User: The target is a phospholipase, or possibly one domain of it, from the Terrabacteria group of bacteria.

Target sequence: MAVVLDIGDGVGALVLYLPAAYRGREIEVSPVGDEGRRTHTGALERRTARGAFCAAVYPALAEGWWRIWGDDPALPSRALIESGAVSEVDWR

Starting minibinder: MKTREQRLREFREEGERMPPVYTRLAIIMFMRHSRENAGVLEMSEEETFEDFLGFLGQMMEEMMEYMARLMQ

What is the site like?

Model: It is mostly a face of strands, with a hydrophobic patch including Val15, Tyr17, Phe53, Val57 and Val86. Acidic Glu88 and Asp90 lie on one flank, and the loop from Thr48 to Gly51 on another. The binder covers it with helices 2 and 3 and their connecting loop. All structures and outcomes here are model predictions, with no binding measured.

User: How does R24Y/H33V bind compared with the starting design?

Model: It is predicted to bind more weakly. The binder's Arg24 hydrogen-bonds to the backbone of target Gly84, and its His33 to target Thr48 and the Gly51 backbone. Tyrosine instead rests against target Leu5 and Val86, and valine against Gly51 and Phe53. This packing apparently cannot replace the hydrogen bonds, so the starting design remains the current lead.

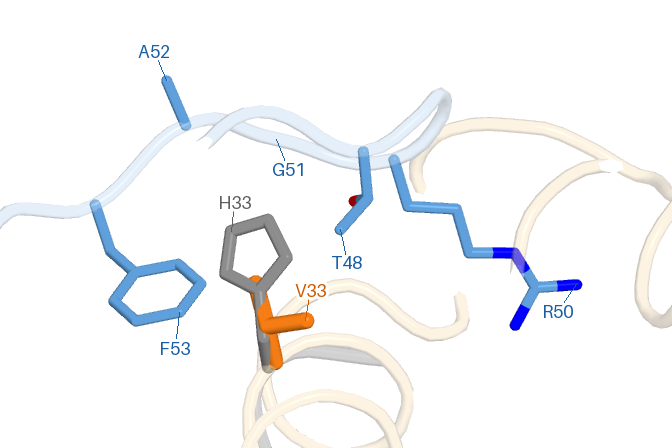
H33V near target Thr48, Gly51 and Phe53, with the old side chain gray, the new one orange and target residues blue. In every panel, a dashed line is a polar contact in that particular model; the text counts only contacts that most of the models share.

User: Is binding better after R32V/H33F?

Model: No, it is predicted to be far worse, with no reliable placement on the target. Binder Arg32 lies against target Tyr17 and forms salt bridges with Glu88 and Asp90. Valine has no charge to offer them, and phenylalanine cannot make the hydrogen bonds of binder His33. Either loss could be responsible.

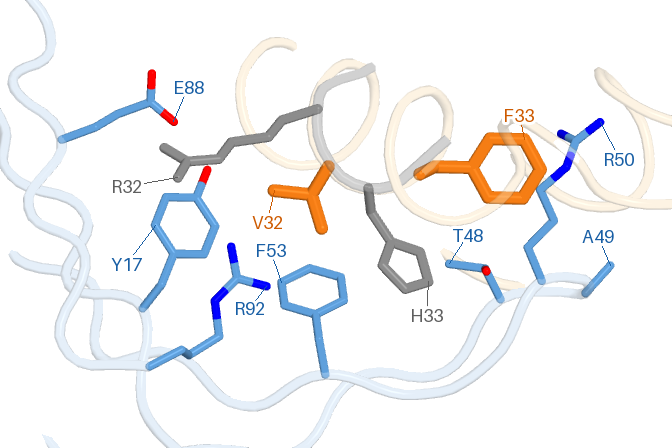
R32V/H33F laid onto the earlier pose, near target Tyr17, Thr48, Phe53 and Glu88.

User: How would you categorise R24K/F55N?

Model: As strongly affinity-reducing in the prediction, which leaves the pose uncertain. Binder Phe55, on helix 3, packs against target Arg46, Thr48 and Phe53, and a small, polar asparagine probably cannot fill that space. Lysine keeps the charge of binder Arg24 but may miss the target's Gly84 backbone.

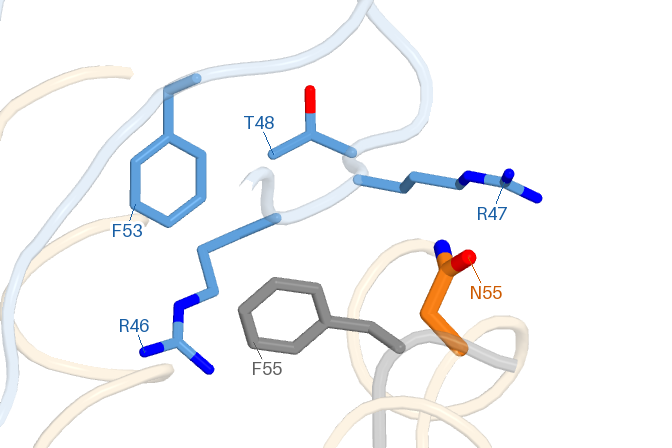
F55N near target Arg46, Thr48 and Phe53.

User: How does R32V/V40Y compare with the current lead?

Model: It is expected to bind far more weakly, and no dependable pose emerges. The binder again gives up its Arg32 salt bridges, while a bulky ring replaces Val40, a loop residue touching target Arg50. The recurrence of R32V makes it a suspect, though it is not tested alone.

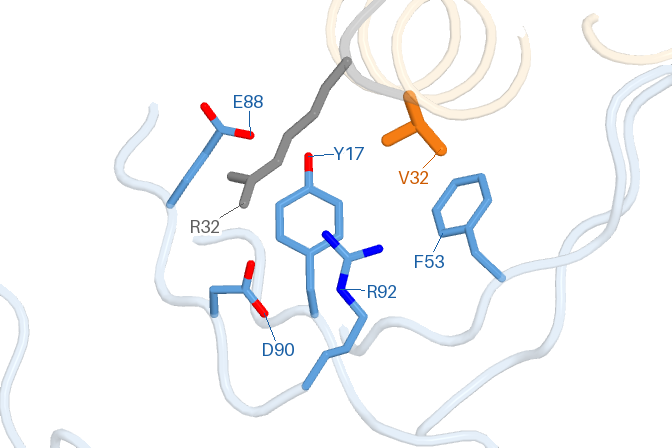
R32V laid onto the earlier pose, near target Tyr17, Glu88 and Asp90.

User: Does M1Q/L41V improve binding?

Model: No, predicted binding is much worse, and the binder's position is unclear. Its Met1 has no steady target contact, but its loop residue Leu41 packs against target Ala49 and makes a backbone hydrogen bond to Arg50. A shorter, beta-branched valine might reshape the loop, although the contacts hardly explain so large a drop.

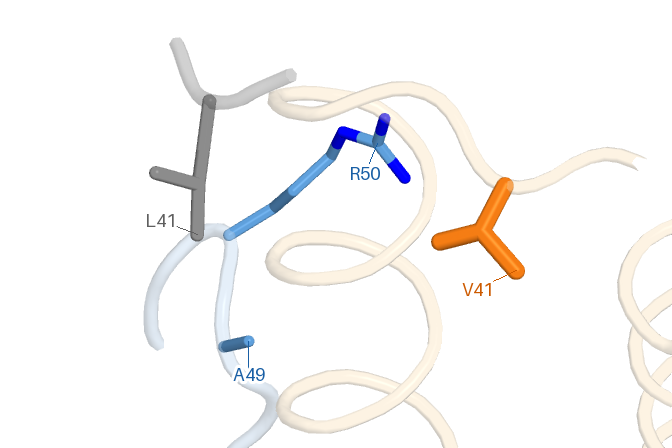
L41V laid onto the earlier pose, near target Ala49 and Arg50.

User: Which category fits M29W/V40D?

Model: Strongly affinity-reducing, by prediction, without a trustworthy pose. Binder Met29, on helix 2, nestles among target Val15, Tyr17, Phe53 and Val57, where a large, rigid tryptophan may not fit. Aspartate at binder position 40 could in principle pair with target Arg50, but nothing shows that it does.

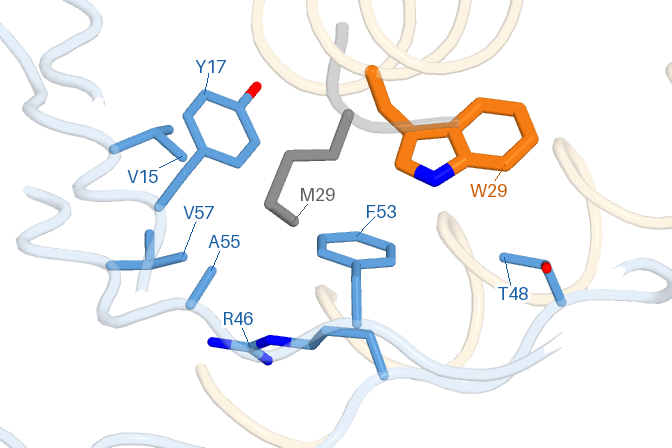
M29W near target Val15, Tyr17, Phe53 and Val57.

User: How does M43L/Y66R bind relative to the current lead?

Model: It is predicted to bind more tightly and becomes the current lead. Binder Tyr66, on helix 3, packs against target Leu5 and Pro59. Arginine keeps the Pro59 contact and adds hydrogen bonds to Thr41 and the Val57 backbone. Binder Leu43 only grazes target Ala49 and Arg50, where methionine sat snugly. Arginine's long reach is the likelier source of the gain, but the mutations are not separated.

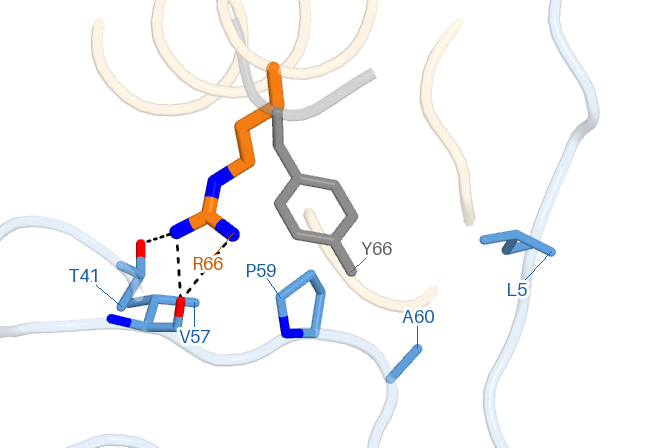
Y66R near target Leu5, Thr41, Val57 and Pro59.

User: Is binding better after Q6E/L25I?

Model: No, it is computed to be worse. Binder position 6, on helix 1, has no steady target contact either way. On helix 2, Ile25 keeps leucine's contacts with target Val57, Pro59 and Val86 and adds Ala13. The contacts do not explain the decline, though beta-branched isoleucine generally suits a helix less well.

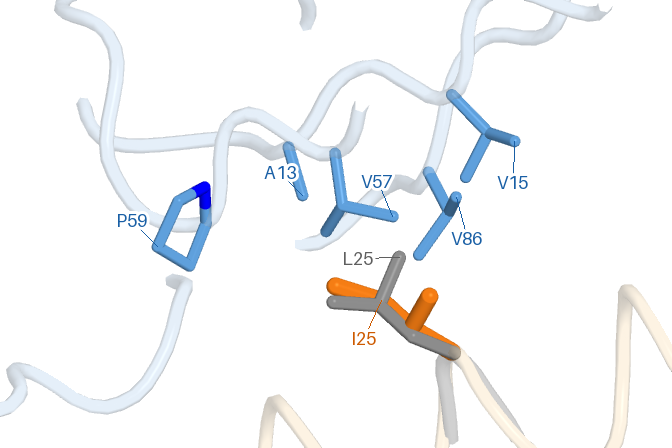
L25I near target Ala13, Val57, Pro59 and Val86.

User: Where does V40L/Q58M fall?

Model: It is predicted to be strongly affinity-reducing. Binder Gln58 hydrogen-bonds to the backbone of target Arg47, whereas methionine packs against Leu44, Arg46 and Phe53. Binder Leu40 loses valine's contact with target Arg50, and binder His33 loses its bond to the target's Gly51 backbone. The grip around that target loop seems to loosen.

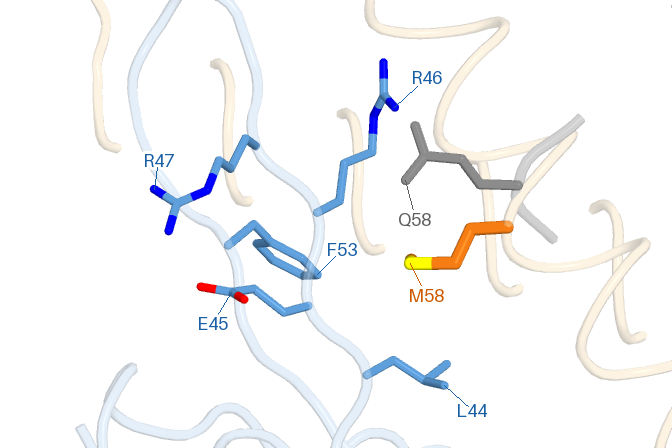
Q58M near target Leu44, Arg46, Arg47 and Phe53.

User: How does R32S/D51P compare?

Model: Its modelled binding is far weaker, with no convincing pose. Serine cannot replace binder Arg32's salt bridges. Binder Asp51 packs against target Thr48 and Ala49 and hydrogen-bonds to the Ala49 backbone. Proline cannot make that side-chain bond and may also distort helix 3.

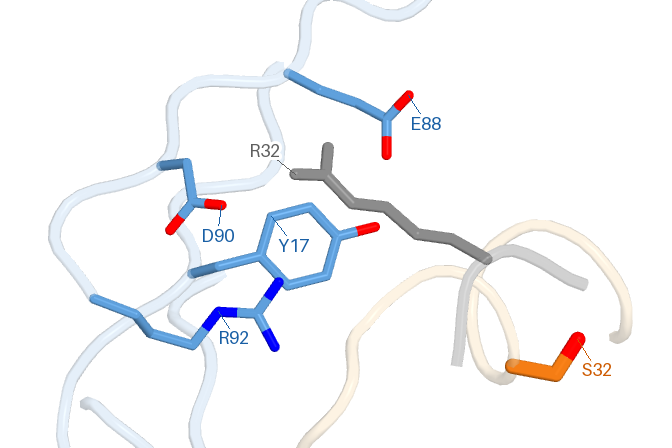
R32S laid onto the earlier pose, near target Tyr17, Glu88 and Asp90.

User: Does L43Y/R66H bind better?

Model: No, it is predicted to bind worse. Binder Tyr43 packs against target Ala49, which leucine only brushes. However, binder His66 has no steady target contact, probably being too short to reach Thr41 and the Val57 backbone as arginine does.

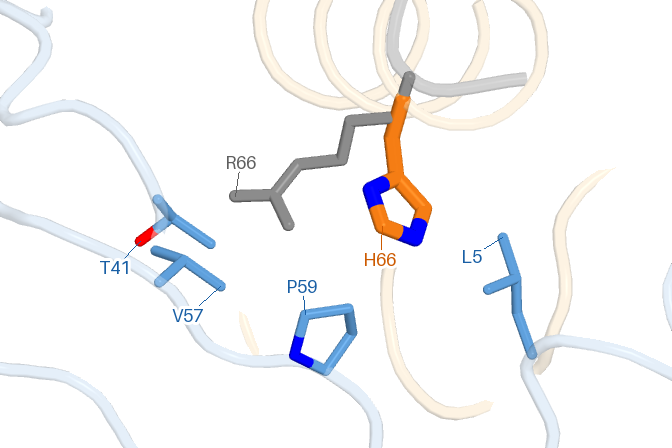
R66H near target Thr41, Val57 and Pro59.

User: How would you classify M29F/M67V?

Model: As strongly affinity-reducing, according to a prediction that cannot place the binder with confidence. Binder Met67 only skims target Val3, so suspicion falls on Met29 in the hydrophobic patch. As with tryptophan, a rigid ring may fit poorly where flexible methionine adapts.

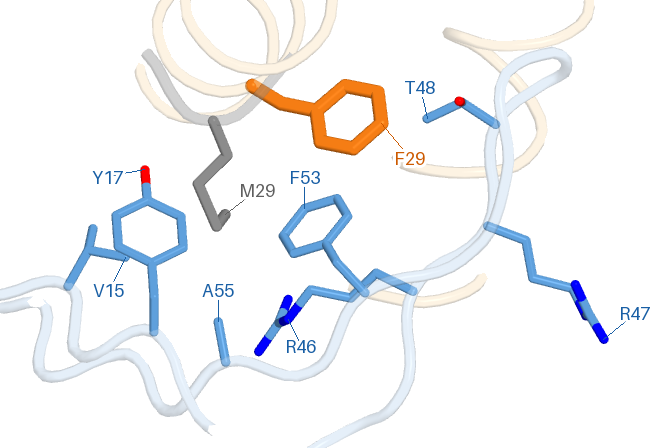
M29F laid onto the earlier pose, near target Val15, Tyr17 and Phe53.

User: How does R32A/F55H bind compared with the current lead?

Model: Far more weakly, the model predicts, and its pose is in doubt. Alanine removes the binder's salt bridges to target Glu88 and Asp90. Histidine keeps a ring at binder position 55, but a smaller, more polar one that may pack less well against target Phe53.

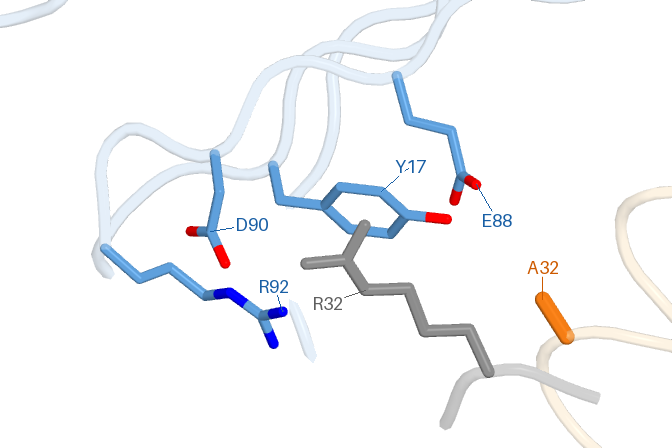
R32A laid onto the earlier pose, near target Tyr17, Glu88 and Asp90.

User: Is binding better with E62M/R66L?

Model: No, the prediction is worse. Binder Glu62 packs against target Leu44 and forms a salt bridge with Arg46. Methionine touches both but lacks the charge, and binder Leu66 makes none of arginine's contacts. Helix 3 appears to benefit from polar partners along this edge.

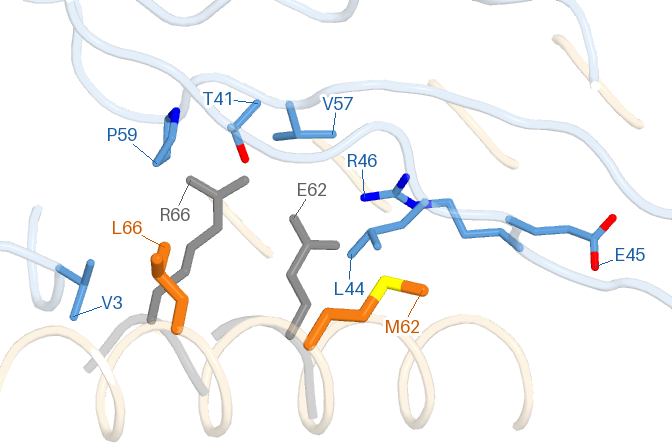
E62M/R66L near target Thr41, Leu44, Arg46 and Val57.

User: Which category fits L25I/V40Y?

Model: Affinity-reducing, as modelled. Binder Ile25 touches the same target residues as leucine. Binder Tyr40 keeps the contact with target Arg50 and adds a hydrogen bond to Thr48, but its neighbour Leu41 lets go of target Ala49 and Arg50. The loop's rearrangement may cancel the gain, or isoleucine may be the problem.

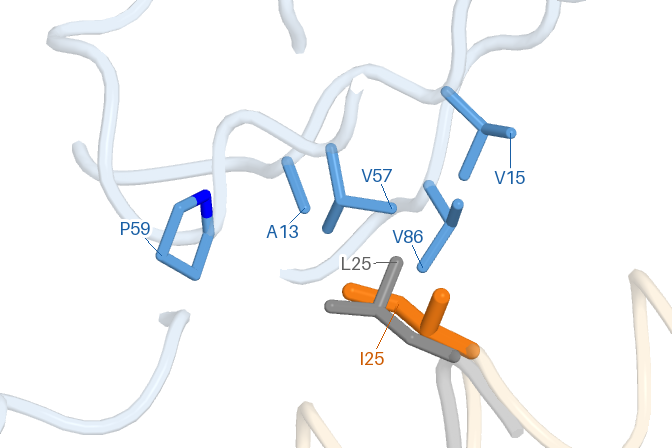
L25I near target Val57, Pro59 and Val86.

User: How does Q6E/M63Y compare?

Model: It is predicted to bind more tightly and becomes the current lead. Neither binder position, on helices 1 and 3, has a steady target contact before or after, so the contacts offer no explanation. An effect on the binder's own fold is possible. Q6E also appears in a weaker design, which hints at Tyr63 without isolating it.

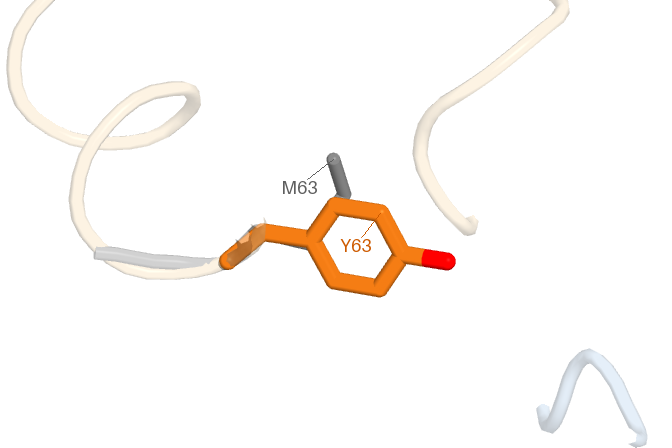
M63Y, with no target residue close enough to be drawn.

User: Does R24K/E62Q improve binding?

Model: No, it is expected to be far worse. Binder Lys24 loses arginine's hydrogen bond to the target's Gly84 backbone and only grazes Ile7. Binder Gln62 trades the salt bridge with target Arg46 for hydrogen bonds to Thr41 and the Val57 backbone. Binder Met29 also slips from target Tyr17 and Arg46, suggesting that these conservative swaps disturb the central packing.

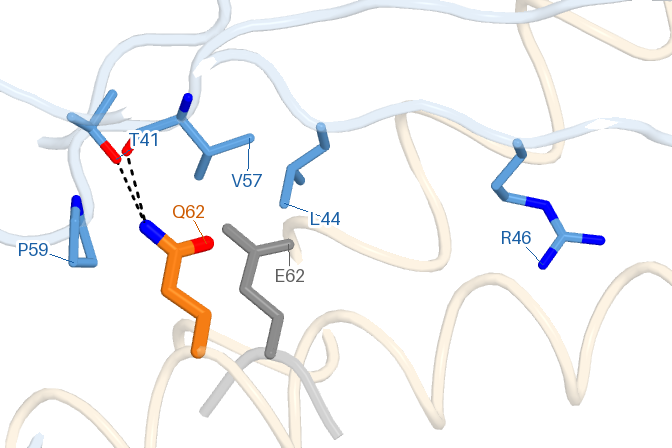
E62Q near target Thr41, Arg46 and Val57.

User: How would you categorise F30H/T48V?

Model: As roughly affinity-neutral in the prediction, so the current lead stays. Binder Phe30 packs against target Thr48, which histidine barely reaches. The binder's own Thr48 has no steady target contact, and valine there only brushes target Arg50. Hydrogen bonds to target Thr48 and Arg50 are lost elsewhere, and the contacts do not explain why this costs so little.

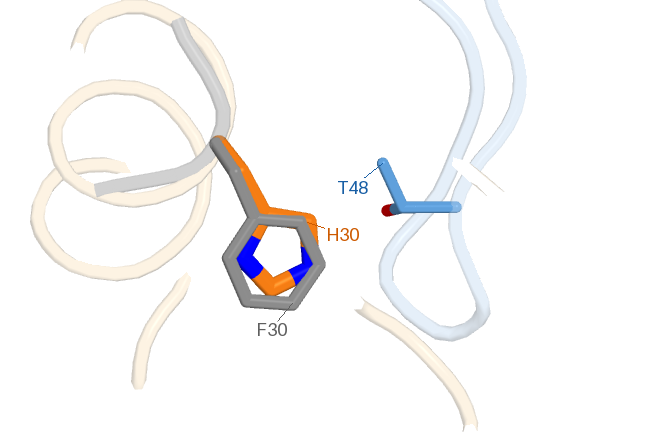
F30H near target Thr48.

User: Which design is best overall?

Model: The one carrying Q6E/M43L/M63Y/Y66R, which has a confidently modelled interface and is predicted to bind better than the start.

Final sequence: MKTREERLREFREEGERMPPVYTRLAIIMFMRHSRENAGVLELSEEETFEDFLGFLGQMMEEYMERMARLMQ

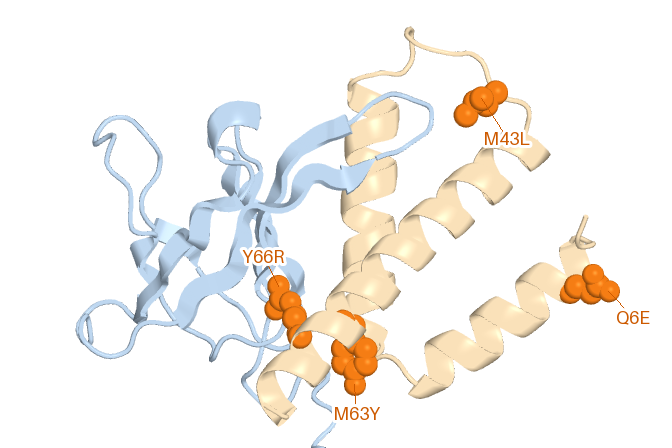
The final complex, with the target pale blue, the binder pale orange and the side chains that differ from the start as orange spheres.

User: What does this target want from a binder?

Model: The predictions favor a hydrophobic centre ringed by polar anchors, though paired mutations make each position's role an inference. In the centre, they favor flexible Met29 against target Val15, Tyr17, Phe53 and Val57, with binder Leu25 near target Val86 and binder Phe55 against target Phe53.

Around it, they favor binder arginines at 32 for target Glu88 and Asp90, at 24 for the Gly84 backbone, and at 66 for Thr41 and the Val57 backbone. Binder Glu62 supplies the charge for target Arg46. The binder's His33, Asp51 and Gln58 provide hydrogen bonds along target Arg47 to Gly51, supported by its Val40 and Leu41.

They disfavor aromatic rings at binder position 29, isoleucine at 25, smaller polar residues at 55 and uncharged ones at 32. Above all, they argue against trading the polar anchors for extra hydrophobic packing.